Side-chain swaps in a minibinder against a Vibrio DUF4123 protein

The surface this binder covers on its target, a DUF4123 domain-containing protein from Vibrio, is mostly helical, with some strand and loop, and mixes aromatic, aliphatic and acidic side chains. The binder has 93 residues in three helices. All structures and binding outcomes here are computed, and none has been measured in a lab.

Target sequence: MSQALNADVLYRTIEPLFTSLIHAHQHESLYALVIDQGALFIHTEAGWQRTWKAYQRWWAEEHAHLEDWASFEDSQGCSLNSWSDLEALSALFPLLPSISGDSAHLRASDKAAVLAAVNTRRQALRQPQSIERLALKQHLRHCPESWEAQYMLPFYGLDGFEEAAYQHHCQQTNRMRWKSEYYCAMETLLTRLLSAPVLAKIKSSEAFYALVMEAEGV

Starting binder: MKKRKSREELNEDQKEIIRLVREAQRKTRMALEKYKNSGDEELLKILEDIKRRLIMISFFIYFLADDDDKEIFEALKELLRYYIDFLQEILDQ

Each candidate is compared with the parent sequence, meaning the best design so far. Swaps are always in the binder, and target residues are labelled as such.

With tryptophan in place of Glu16 and lysine in place of Arg29, both in helix 1, the binder is predicted to underperform the parent sequence. Lys29 keeps the salt bridge to target Glu145 but loses arginine's hydrogen bond to the target Gln37 backbone and its packing against target Met152. Position 16 has no steady contact either way, so the missing guanidinium group is the likelier cause.

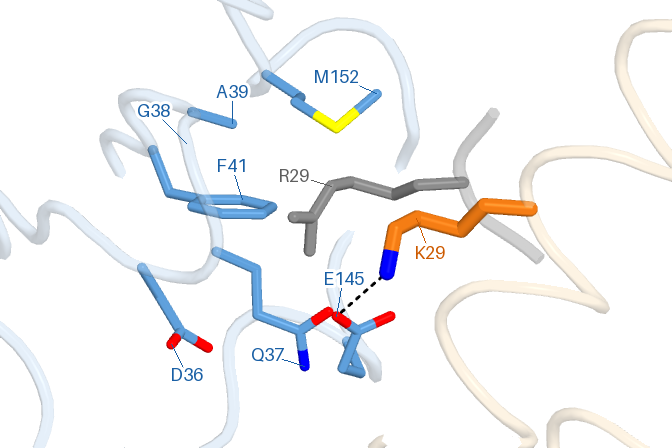
Lysine in place of Arg29 near target Gln37, Glu145 and Met152, with the old side chain gray, the new one orange and target residues blue. Here and below, any dashes link polar atoms that lie close in one sampled model; some don't hold up in repeat predictions, and the text doesn't count them.

The modelled interface for leucine in place of Arg22 and phenylalanine in place of Arg29 is likely far worse than that of the parent sequence. These helix 1 arginines pair with target Asp36 and Glu145, which hydrophobic side chains cannot do. The binder cannot be placed reliably, so its new contacts are unknown.

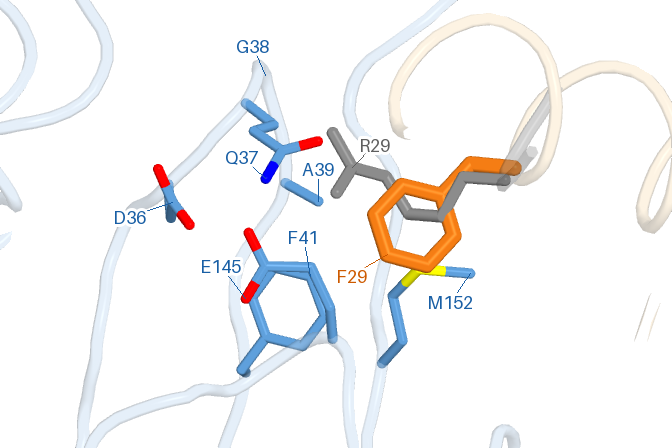
Phenylalanine in place of Arg29, with target Gln37, Glu145 and Met152.

Phenylalanine in place of Arg7 and valine in place of Ile55 are flagged for a possible gain in predicted affinity. In the N-terminal loop, Arg7 only grazes the target, whereas Phe7 rests against target Asn174 and Glu216. Val55, in helix 2, keeps isoleucine's contacts, and binder Phe63 picks up target Gln138. Either swap could be responsible, and both carry forward.

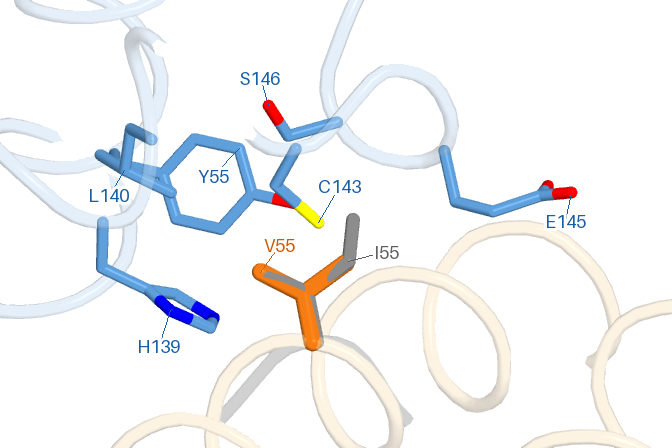
Valine in place of Ile55, with target Tyr55, His139, Cys143, Glu145 and Ser146.

With valine in place of Lys51 and methionine in place of Val55, the binder is expected to fall behind the parent sequence. Position 51, also in helix 2, stays marginal. Met55 reaches target Leu136 and Leu140 but gives up target Glu145, Ser146 and the backbone hydrogen bond to His139. The binder shifts, suggesting that this site suits a compact, branched side chain.

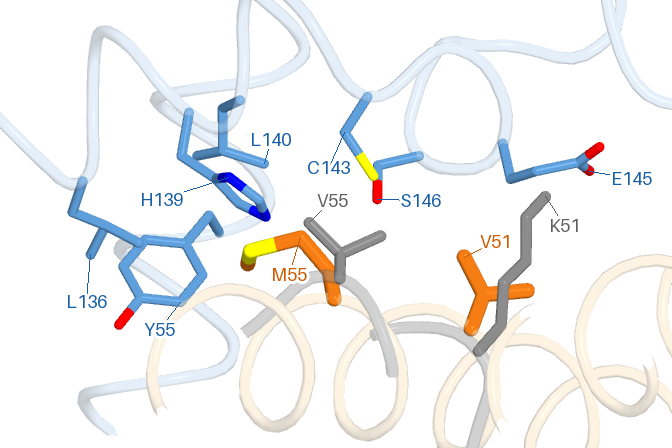
Methionine in place of Val55 and valine in place of Lys51, with target Leu136, His139, Leu140 and Ser146.

The computed interface for lysine in place of Glu33 and leucine in place of Ile90 is likely better than that of the parent sequence. Neither old residue has a steady contact. Lys33, in helix 1, merely brushes target Pro154 and Tyr156, and Leu90, in helix 3, stays clear, so direct contacts explain little. The binder does resettle, bringing its Met30 against target Tyr156 and its Phe7 against target Ala215, with a backbone hydrogen bond from Phe7 to target Val218. Both swaps are kept.

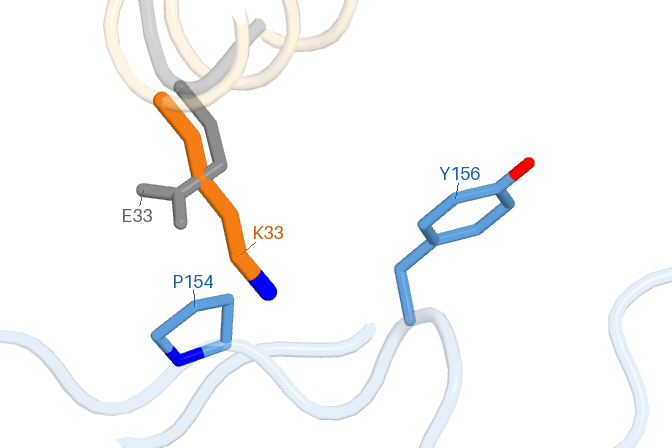
Lysine in place of Glu33, with target Pro154 and Tyr156.

Tyrosine in place of Ile18 and aspartate in place of Arg22 are flagged for a possible large loss of predicted affinity. Position 18, in helix 1, hardly reaches the target with either residue. Asp22 hydrogen-bonds to target Gln37, but the salt bridge to target Asp36 disappears and the binder moves. Putting an acid near another acid plausibly costs the most.

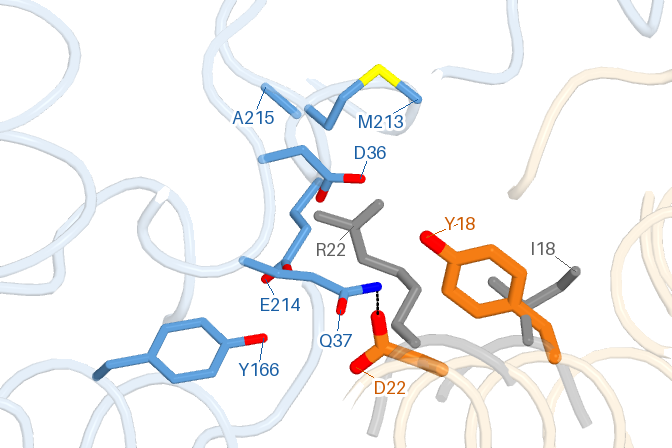
Aspartate in place of Arg22 and tyrosine in place of Ile18, with target Asp36, Gln37, Glu214 and Ala215.

With lysine in place of Arg19 and histidine in place of Arg52, the binder is predicted to roughly match the parent sequence, which is retained. In helix 2, His52 lies against target Tyr55 and Trp58 just as arginine does. In helix 1, Lys19 loses the salt bridge to target Glu216. New contacts from binder Lys51 to target Ser146 and Trp147 may offset this and other losses.

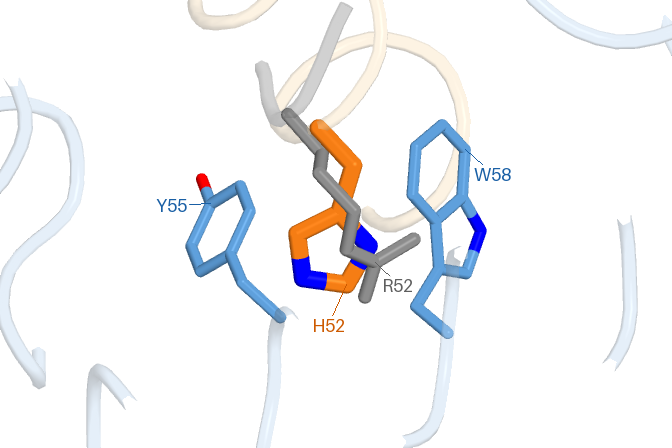
Histidine in place of Arg52, with target Tyr55 and Trp58.

The modelled interface for glutamine in place of both Glu23 and Phe59 is likely far worse than that of the parent sequence. Position 23, in helix 1, loses only a faint touch on target Gln37. Phe59, in helix 2, covers target Ala135, Leu136 and His139. Glutamine keeps the latter two, but the binder shifts and Phe7 loses contacts. A polar amide is probably a poor substitute for a ring on this largely nonpolar patch.

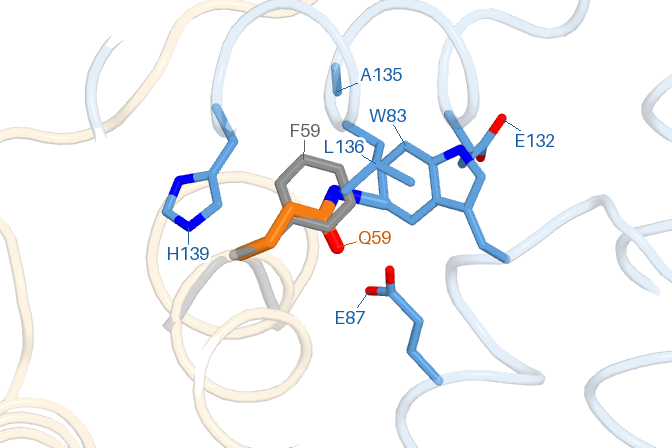
Glutamine in place of Phe59, with target Ala135, Leu136 and His139.

Valine in place of Met56 is flagged for a possible loss of predicted affinity. From helix 2, methionine reaches target Tyr55, Trp58, Trp59 and Leu136, of which valine retains only Trp58. This swap comes alone, so the loss belongs to it, and the pocket appears to need length as well as hydrophobicity.

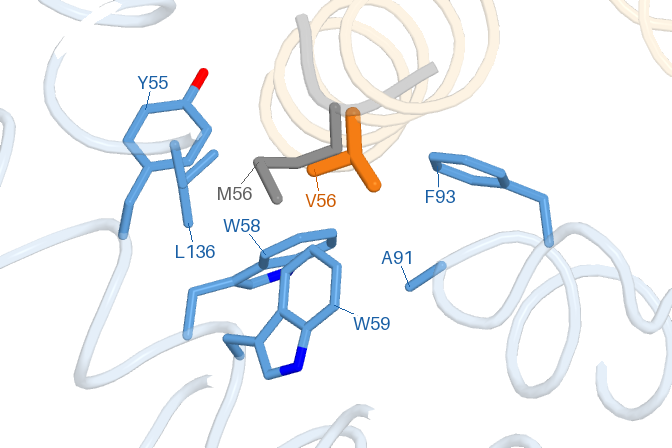
Valine in place of Met56, with target Tyr55, Trp58, Trp59 and Leu136.

With lysine in place of Phe7 and asparagine in place of Ser58, the binder is computed to do worse than the parent sequence. Lys7 gains a salt bridge to target Glu214 but loses target Ala215 and the backbone bond to target Val218. In helix 2, Asn58 touches target His139 without making serine's hydrogen bond. Either loss could outweigh the new charge pair.

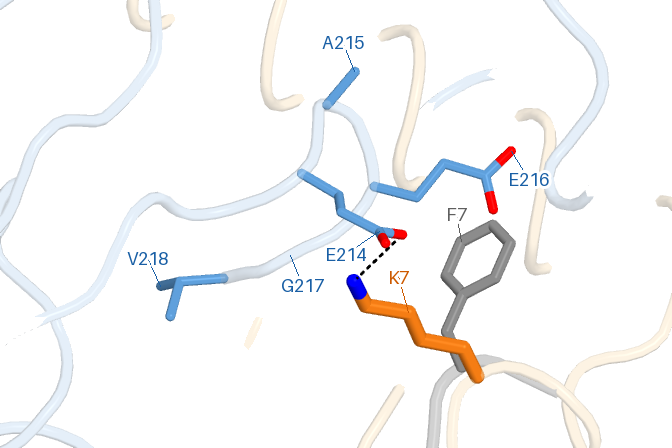
Lysine in place of Phe7, with target Glu214, Ala215, Glu216 and Val218.

The predicted interface for methionine in place of Arg22 and aspartate in place of Leu64 is likely worse than that of the parent sequence. Met22 preserves the packing against target Gln37 and Ala215 but cannot pair with target Asp36. Asp64, in helix 2, turns a glancing contact with target Arg121 into a salt bridge, though binder Lys2 now sits near that same positive charge. Packing alone seems insufficient at position 22.

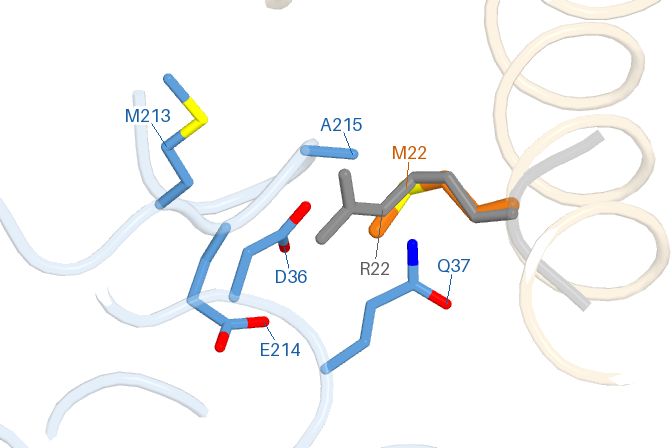
Methionine in place of Arg22, with target Asp36, Gln37 and Ala215.

Alanine in place of Arg19 and valine in place of Ile46 are flagged for a possible drop in modelled affinity. Position 46, in helix 2, has no lasting contact before or after. Ala19 loses the salt bridge to target Glu216, and binder Phe7 loses its backbone bond to target Val218. The Lys19 candidate loses both too and holds level, so these contacts do not fully explain the result.

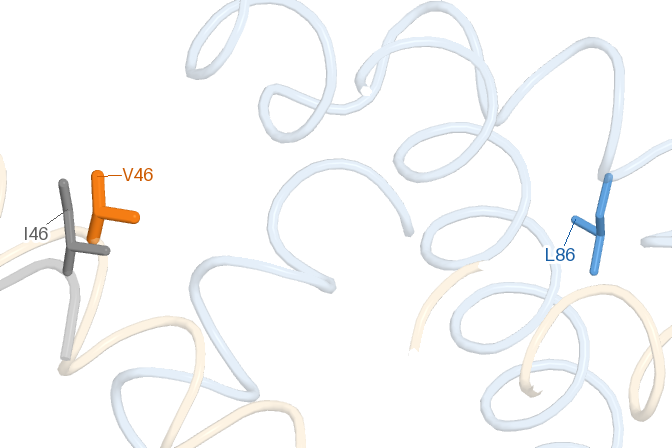
Valine in place of Ile46, with target Leu86.

With lysine in place of Ala75, the binder is predicted to outperform the parent sequence. Alanine makes no steady contact from helix 3, whereas lysine reaches target Ala88. Binder Leu76 also gains target Ala91, and binder Lys2 gains target Glu132. Lys75 forms no salt bridge, so the benefit may come from packing by its long aliphatic stem. The swap carries forward.

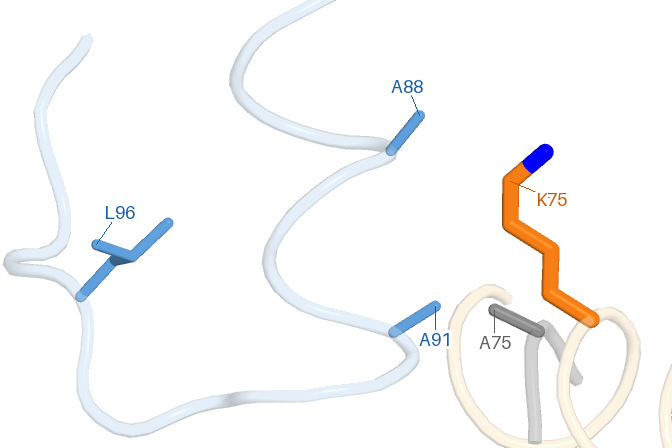
Lysine in place of Ala75, with target Ala88, Ala91 and Leu96.

The computed interface for phenylalanine in place of Leu76 is likely about equal to that of the parent sequence. Leucine lies against target Ala91 and Leu92, while the ring finds no stable partner. This helix 3 contact appears dispensable, though the parent sequence keeps its leucine.

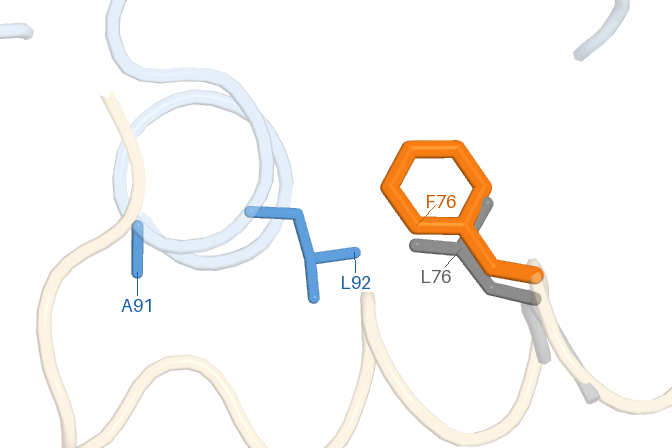
Phenylalanine in place of Leu76, with target Ala91 and Leu92.

Tryptophan in place of Leu64 is flagged as possibly neutral for predicted affinity. Leucine now touches target Leu95, and tryptophan trades that for target Pro94 and Glu132. Binder Phe60 gains target Leu92 while binder Lys2 loses target Glu132. The changes seem to cancel, and the swap is not kept.

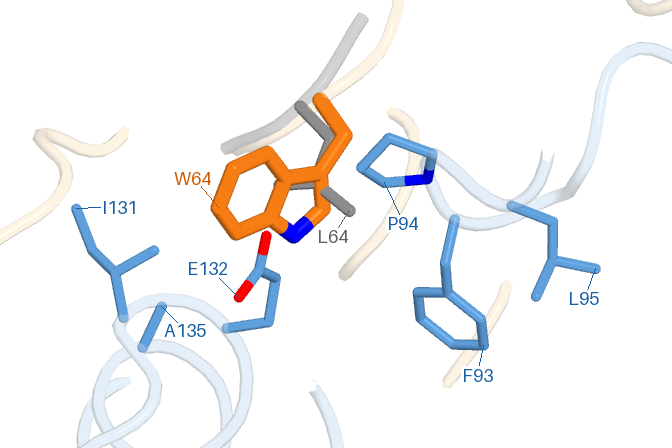
Tryptophan in place of Leu64, with target Pro94, Leu95 and Glu132.

The best design overall carries Phe7, Lys33, Val55, Lys75 and Leu90. It is predicted to be far better than the start, and its interface is modelled with confidence.

Final binder: MKKRKSFEELNEDQKEIIRLVREAQRKTRMALKKYKNSGDEELLKILEDIKRRLVMISFFIYFLADDDDKEIFEKLKELLRYYIDFLQELLDQ

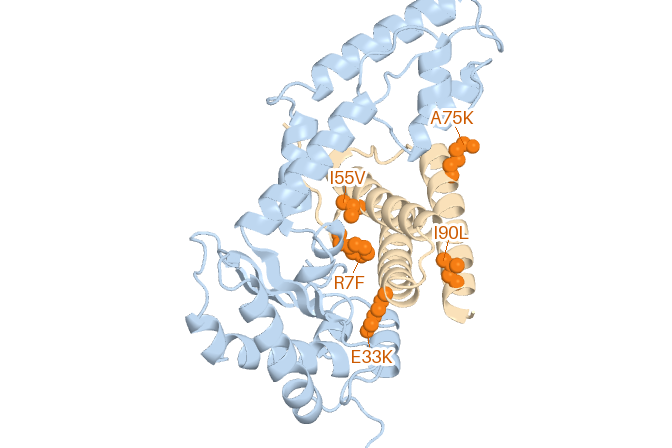
The whole final complex, with the target pale blue, the binder pale orange and side chains that differ from the start as orange spheres.

Against this target, the predictions favor a largely hydrophobic face on helix 2. That means a long side chain at 56 for the pocket around target Trp58, a compact branched one at 55, and probably an aromatic ring at 59 and serine at 58 beside target His139. On helix 1 they favor arginines at 22 and 29, facing target Asp36 and Glu145. At the edges, they favor lysine at 75 and apparently phenylalanine at 7, while positions 52, 64 and 76 tolerate the ring-bearing replacements tried.

They argue against shortening Met56, lengthening Val55, making position 59 polar or replacing Arg22 or Arg29, especially with an acid at 22. Of these warnings, only the one for Met56 rests on a single swap, and the others are inferred from pairs.